Side-chain replacements in a minibinder against Salmonella beta-glucosidase

The target is beta-glucosidase from Salmonella enterica, possibly a single domain of it. Its binding site spans strands and loops, offering aromatic and aliphatic side chains alongside exposed backbone groups.

Target sequence: MKEFNLPKLPDNYRWGAETYFEFDESGGFQAPDGFAIKTVDMEKKVAICVPFQTCINGTWVTFSTK

Starting binder, 83 residues: QEEFEFEVEEDTVEIDEEELELLTEQEKLIHRVIKRVFRIMRRIIKRILKKAGDKKRAIEIAVEVNRKIIRRLVEIIRELAQQ

The predicted pose of the binder on its target:
Amino acid sequence: MKEFNLPKLPDNYRWGAETYFEFDESGGFQAPDGFAIKTVDMEKKVAICVPFQTCINGTWVTFSTK
Amino acid sequence: QEEFEFEVEEDTVEIDEEELELLTEQEKLIHRVIKRVFRIMRRIIKRILKKAGDKKRAIEIAVEVNRKIIRRLVEIIRELAQQ
Repeated sequence: MKEFNLPKLPDNYRWGAETYFEFDESGGFQAPDGFAIKTVDMEKKVAICVPFQTCINGTWVTFSTK
Repeated sequence: QEEFEFEVEEDTVEIDEEELELLTEQEKLIHRVIKRVFRIMRRIIKRILKKAGDKKRAIEIAVEVNRKIIRRLVEIIRELAQQ
């Protein structure tokens, strides 16, 4: 996979820290709620995801999309 | 200790009534757009994986489509935030 640079977000929104999620090819390939898939490592079978976050009352929280 | 989580943490927040009243109409619109785009991303990934015969290639395509949607989402947020 080629490199992907996350686009910068305006104030009060950000991408949080990268998090690794294992996947299996039979079950599915999805990020958890509020995470976007940035890239994948097919050899290790991990999705490298980032949480989309918003600032509420000075605290950064992962946005719920459900 | 917080490096990974196989299960979704309860750290995902629903915006409660009090916080909703603090949001501007612009922020409410942005939040609705974010929610819809994330739902679309999940749906598209699922559809690509369902239709493909080659699972490795399907995952690669899904990630590339997902990246395009991420770029578009940020463009929309920037435009809405300028209003």

The binder initially engages the site mainly through helices 2 and 3. Every structure and outcome here is computed, and none is measured. Each round makes replacements in the best design so far, and they carry forward only if the variant improves on it.

Round 1. Q: Binder I34 rests against target Y13, F52 and F63, I70 against target F4, P7, W15 and A36, and V74 against target P7 and L9. Does the I34K, I70L, V74D variant lose affinity? A: Yes, predicted affinity falls sharply, and no reliable binding arrangement emerges. Placing charges against hydrophobic patches is a likely cause, though the replacements cannot be judged separately.

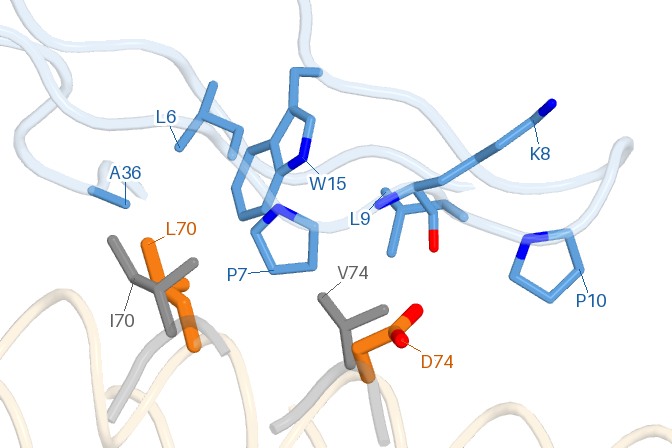
I70L and V74D near target P7, L9 and W15, with old side chains gray, new ones orange and target residues blue. Only one of the repeated predictions is pictured each time, with dashes for its possible hydrogen bonds; the text counts only contacts that most of the models share.

Round 2. Q: Binder I45 touches target Q30, and I77 touches target P10, Y13 and F52. Claim: the I45L, I77V variant binds better than the best design so far. Agree or disagree? A: Disagree; it is predicted to be about equal. L45 meets target F29 and Q30, while V77 meets target L9 and P10. Both positions seem to tolerate modest aliphatic changes.

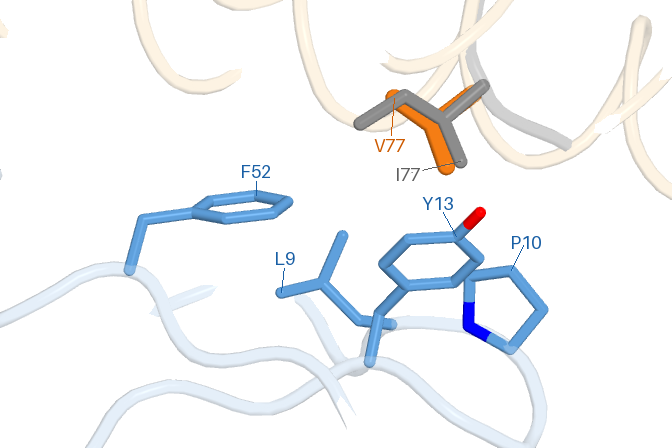
I77V beside target L9, P10, Y13 and F52.

Round 3. Q: Binder loop residue E3 has no lasting contact, while I34 and I77 both touch target Y13 and F52. What do E3R, I34K and I77M do to the strength of the complex? A: They weaken it greatly in the prediction, leaving the binder's placement uncertain. Lysine facing the target's aromatic patch is again a suspect, though not an isolated one.

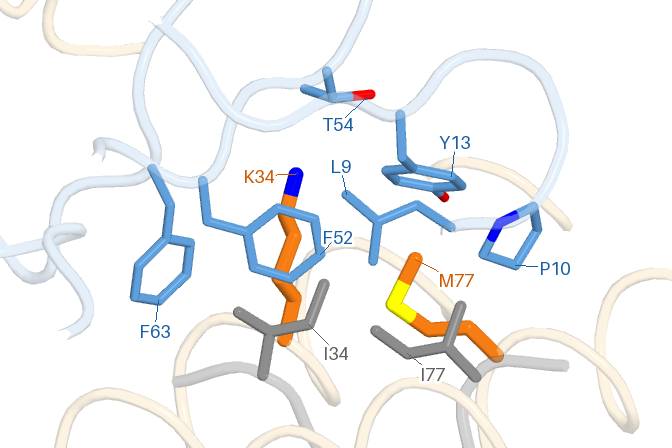
I77M and I34K among target P10, Y13, F52 and F63.

Round 4. Q: Binder I45 contacts target Q30, and A81, late in helix 3, contacts target P10. So if I introduce I45A and A81V, does binding go down? A: Yes, predicted binding drops. V81 still reaches target P10, but A45 has no stable partner, and binder R42 loses its backbone hydrogen bond to target Q30. Alanine may be too short to support this loop.

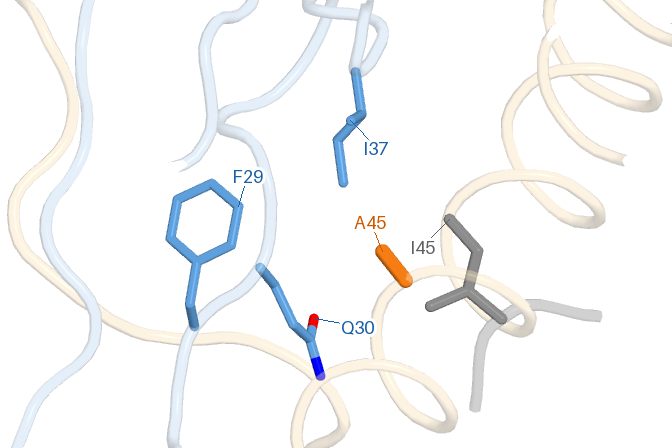
I45A near target F29, Q30 and I37.

Round 5. Q: Binder E19, in helix 1, grazes target I56 and N57. Binder R42 hydrogen-bonds with target Q30 and T65 and forms a salt bridge with target D33. What happens to affinity with E19L and R42Y? A: Predicted affinity holds steady. L19 settles against target I56, and Y42 hydrogen-bonds to the backbone of target P32, G34 and F35, perhaps offsetting the arginine's lost interactions.

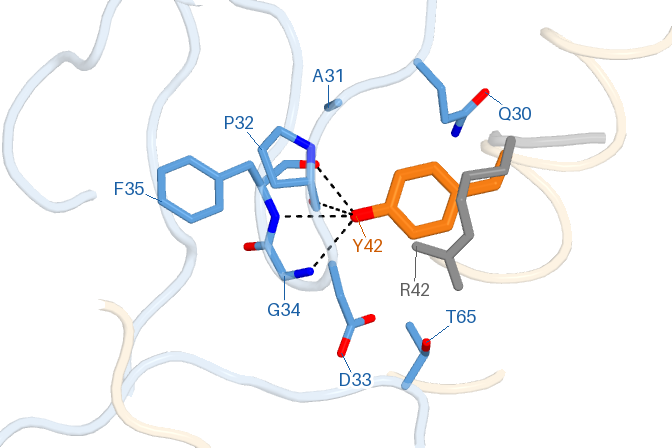
R42Y with target Q30, P32, D33, G34, F35 and T65.

Round 6. Q: Binder E19 skims target I56, V63 nestles against target M1, F29 and V40, and I77 meets target P10, Y13 and F52. Does the E19W, V63Q, I77F variant lose affinity? A: Yes, the predicted loss is large, with no dependable docking. A polar glutamine in a hydrophobic spot, or crowding by either new aromatic side chain, could be responsible.

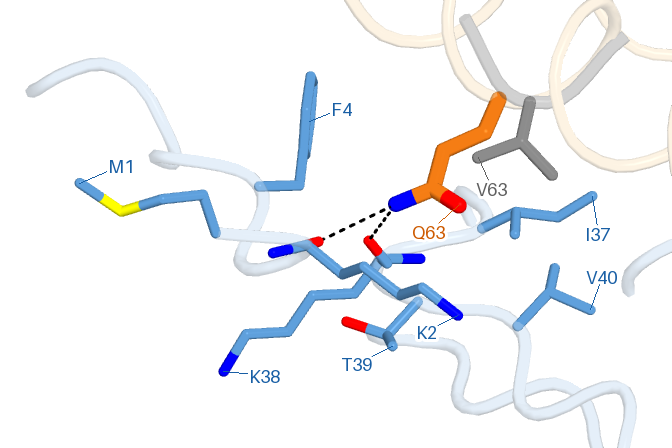
V63Q near target M1, I37, T39 and V40.

Round 7. Q: Binder D11 brushes target T62, while R78 touches target P10 and hydrogen-bonds to the backbone of target K8. Claim: the D11E, R78K variant is the better binder. Agree or disagree? A: Disagree; computed binding is much the same. E11 remains marginal, and K78 keeps the packing without the hydrogen bond, suggesting that this bond is dispensable.

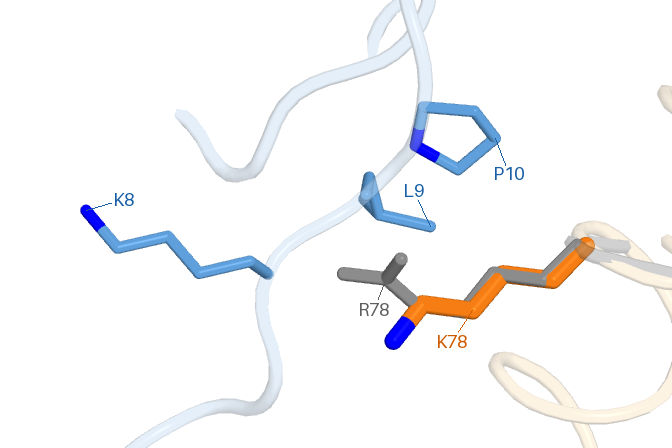
R78K beside target K8, L9 and P10.

Round 8. Q: Binder H31 hydrogen-bonds to target Y13 and touches target F63, while I59 fits against target F23, F29, V40 and M42. What do H31F and I59F do to the strength of the complex? A: They are predicted to weaken it severely. F31 lies against target T54, I56 and F63 without the hydrogen bond, and F59 no longer reaches target V40. Binder V63 also loses target F29, so the added bulk may disturb neighbouring packing.

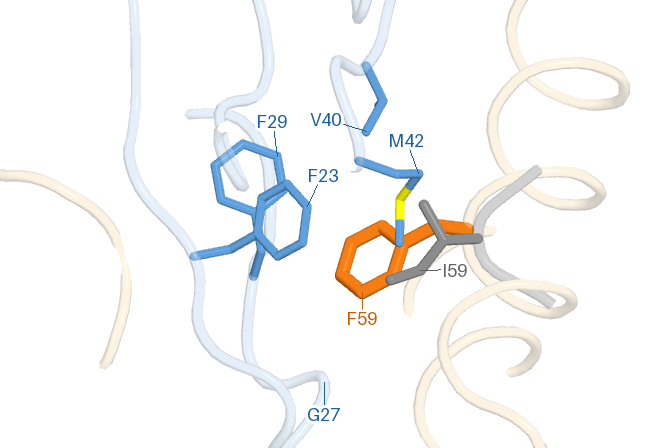
I59F among target F23, F29, V40 and M42.

Round 9. Q: Binder R67 hydrogen-bonds to target T39 and the backbone of target K2 and K38. Binder I45 touches target Q30, and I77 the patch around target P10. So if I introduce I45T, R67N and I77F, does binding go down? A: Yes, predicted binding drops steeply, and no convincing complex forms. Asparagine may be too short for the arginine's partners, or phenylalanine too bulky, but there are no reliable contacts to tell.

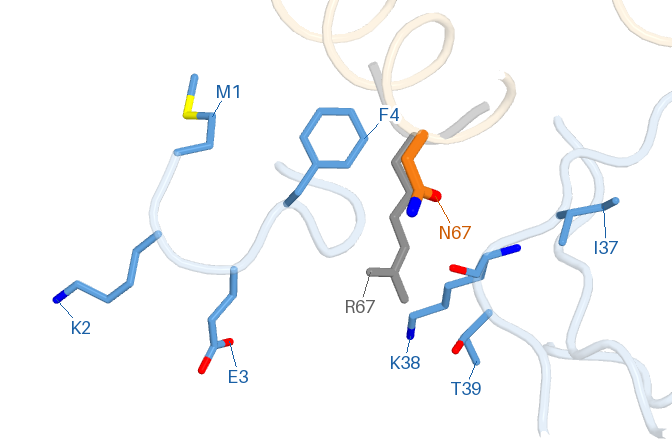
R67N near target K2, F4, K38 and T39.

Round 10. Q: Binder E5 has no regular partner, while F38, in helix 2, covers target G34, F35, A36, F52 and T65. What happens to affinity with E5F and F38S? A: Predicted affinity falls. F5 finds no lasting contact, S38 hydrogen-bonds to the backbone of target F35, and the binder shifts. That bond probably cannot make up for the ring's broad packing.

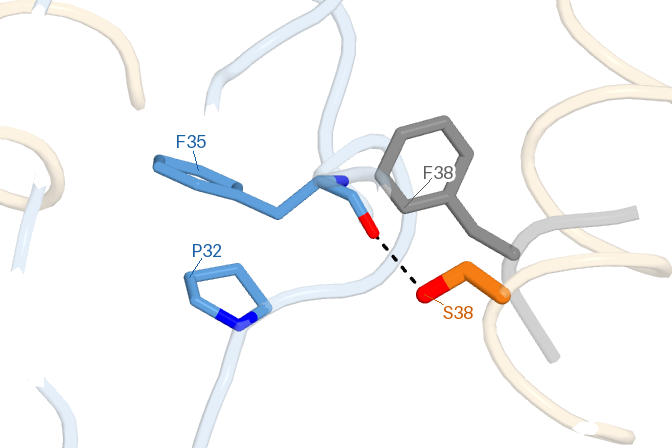
F38S near target P32 and F35, with the old binder laid onto the new pose.

Round 11. Q: In the binder's opening loop, V13 touches target V61, E14 has no steady partner, and I15 grazes target I56. Does the V13F, E14Y, I15V variant lose affinity? A: No, it gains predicted affinity and becomes the best design so far. F13 and V15 form backbone-to-backbone hydrogen bonds with target T62, and V15 lies against target V61 and F63. Y14 contacts target D33, T62 and S64 and hydrogen-bonds to the D33 backbone. Binder F6 also engages target F23 and Q30. Strand-like pairing may explain the gain, and all three replacements carry forward.

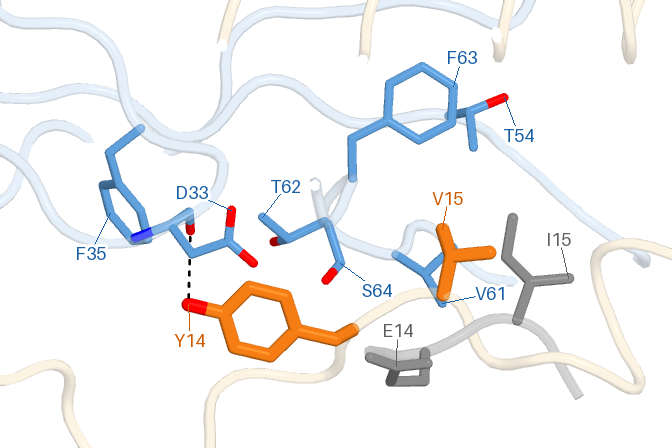
I15V and E14Y near target D33, V61, T62, F63 and S64, with the old binder laid onto the new pose.

Round 12. Q: Binder E7 brushes target F21, I30 touches target Y13, and V63 faces the patch around target V40. Claim: the E7A, I30L, V63I variant outbinds the best design so far. Agree or disagree? A: Disagree; it is predicted to bind far worse. A7 stays marginal, L30 keeps its partner, and I63 meets target F29, I37 and V40. Binder R67 loses its bond to the target K38 backbone. Crowding is possible, but these small changes do not explain so large a loss.

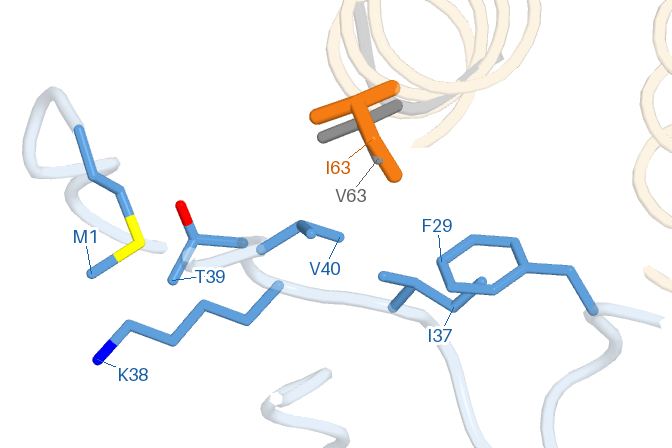
V63I among target M1, F29, I37 and V40.

Round 13. Q: Binder R42 now hydrogen-bonds with target Q30 and A31, and R67 with target K2, K38 and T39. What do R42L and R67Q do to the strength of the complex? A: They weaken the modelled complex. L42 merely rests on target Q30, while Q67 keeps contact with target F4 and the bond to the target K38 backbone. The combined loss of hydrogen bonds may be the cost.

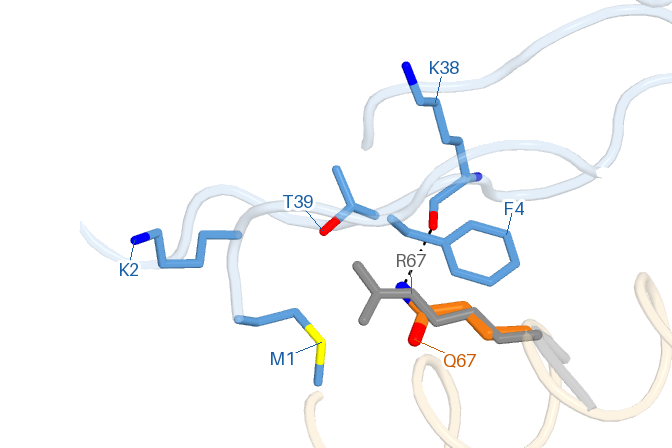
R67Q beside target K2, F4, K38 and T39.

Round 14. Q: Binder loop residue L23 touches target I56, and L49, in helix 2, lies on target F29. So if I introduce L23I and L49R, does binding go down? A: Yes, predicted binding drops greatly. I23 keeps its partner, while R49 touches target G28 and trades packing on target F29 for a bond to its backbone. Binder F6 also loses target F21 and F23, suggesting disruption across this aromatic patch.

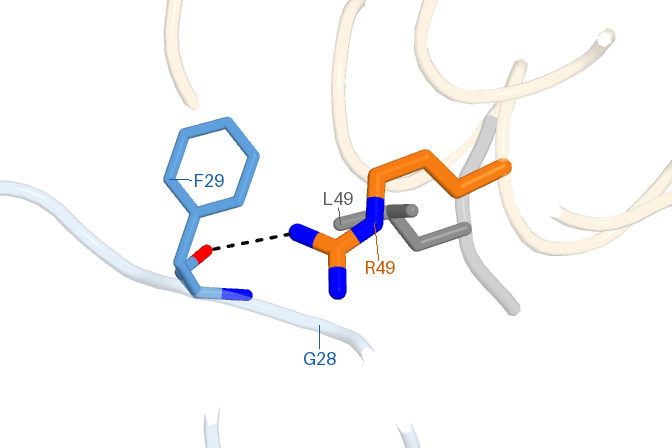
L49R beside target G28 and F29.

Round 15. Q: Binder E19 now rests on target I56, while I45 only skims target F29, Q30 and I37. What happens to affinity with E19D and I45D? A: Computed affinity falls. D19 keeps its partner, and D45 just grazes target I37. Hydrogen bonds from binder R42 to target Q30 and binder N66 to target I37 disappear. A carboxylate may sit poorly near this largely hydrophobic surface.

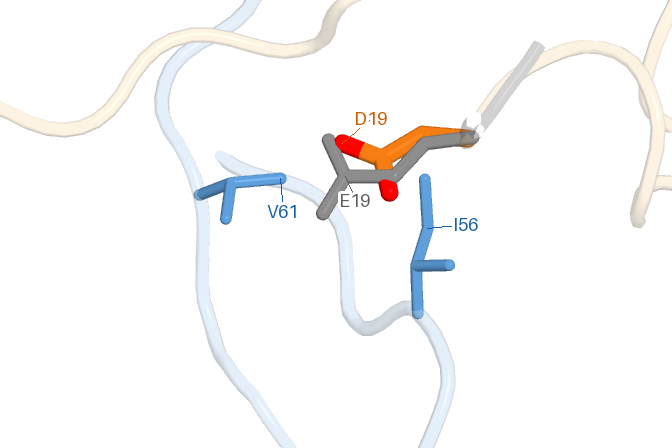
E19D near target I56 and V61.

Round 16. Q: Binder H31 touches target F63, and F38 covers target G34, F35, A36 and F52. Does the H31P, F38T variant lose affinity? A: Yes, much of its predicted affinity is lost. P31 keeps its partner, and T38 bonds to the target G34 backbone but misses target F52. The binder shifts, and its F6 leaves target F21 and F23. Proline may distort helix 2, compounding the loss of the aromatic ring.

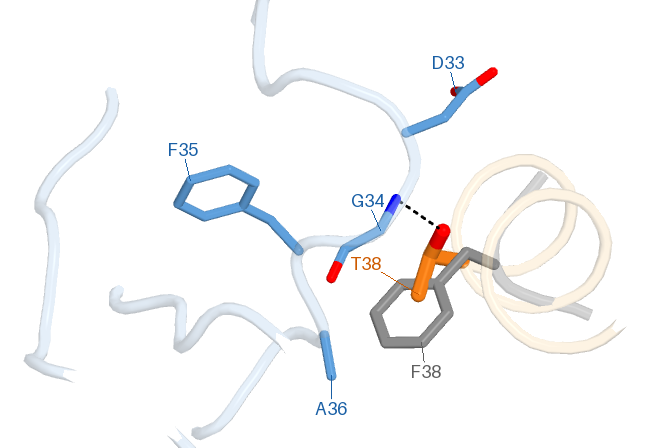
F38T near target G34, F35 and A36, with the old binder laid onto the new pose.

Round 17. Q: Binder I34 touches target F52 and F63, while R67 lies on target M1 and F4 and bonds with target K2, K38 and T39. Claim: the I34V, R67Q variant is the better binder. Agree or disagree? A: Agree; it is predicted to bind better, and both replacements are kept. V34 retains target F52, and Q67 retains target F4 and K38. Binder V15 gains target I56, binder L23 gains target F63, and binder H31 bonds to the target S64 backbone. Since R67Q also appears in the weaker round 13 variant, the smaller valine may be helping its neighbours settle, though neither replacement is tested alone.

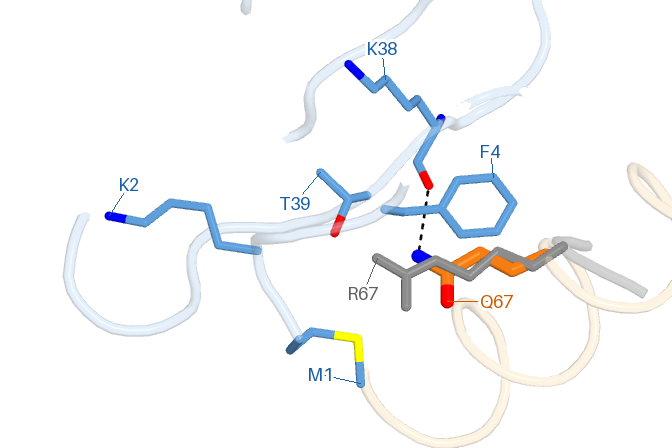
R67Q with target M1, K2, F4, K38 and T39.

The best design overall carries V13F, E14Y, I15V, I34V and R67Q. It is predicted to bind better than the start, with a confidently modelled interface.

Final sequence: QEEFEFEVEEDTFYVDEEELELLTEQEKLIHRVVKRVFRIMRRIIKRILKKAGDKKRAIEIAVEVNQKIIRRLVEIIRELAQQ

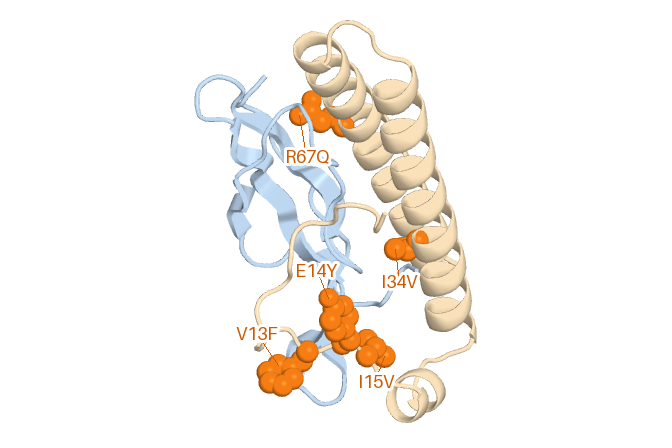
The final complex, with the target pale blue, the binder pale orange and side chains that differ from the start as orange spheres.

The predictions favor a hydrophobic helical face extended by a loop that pairs with the target's backbone. In helix 2, that means a compact aliphatic residue at binder position 34, an aromatic ring at 38, and aliphatic residues at 45 and 49 against target F29. In helix 3, binder I59 and V63 cover the patch around target V40, while I70, V74 and I77 follow target P7 to P10. Binder F13, Y14 and V15 work as a group around target T62, with binder F6 against target F21 and F23. Hydrogen-bonding side chains appear to suit binder positions 42 (arginine or tyrosine) and 67 (arginine or glutamine).

The predictions disfavor charges at binder positions 34, 45, 49 and 74, small polar residues at 38, extra bulk at 59, 63 and 77, and proline within helix 2. Because the replacements always come in combination, each of these preferences remains an inference.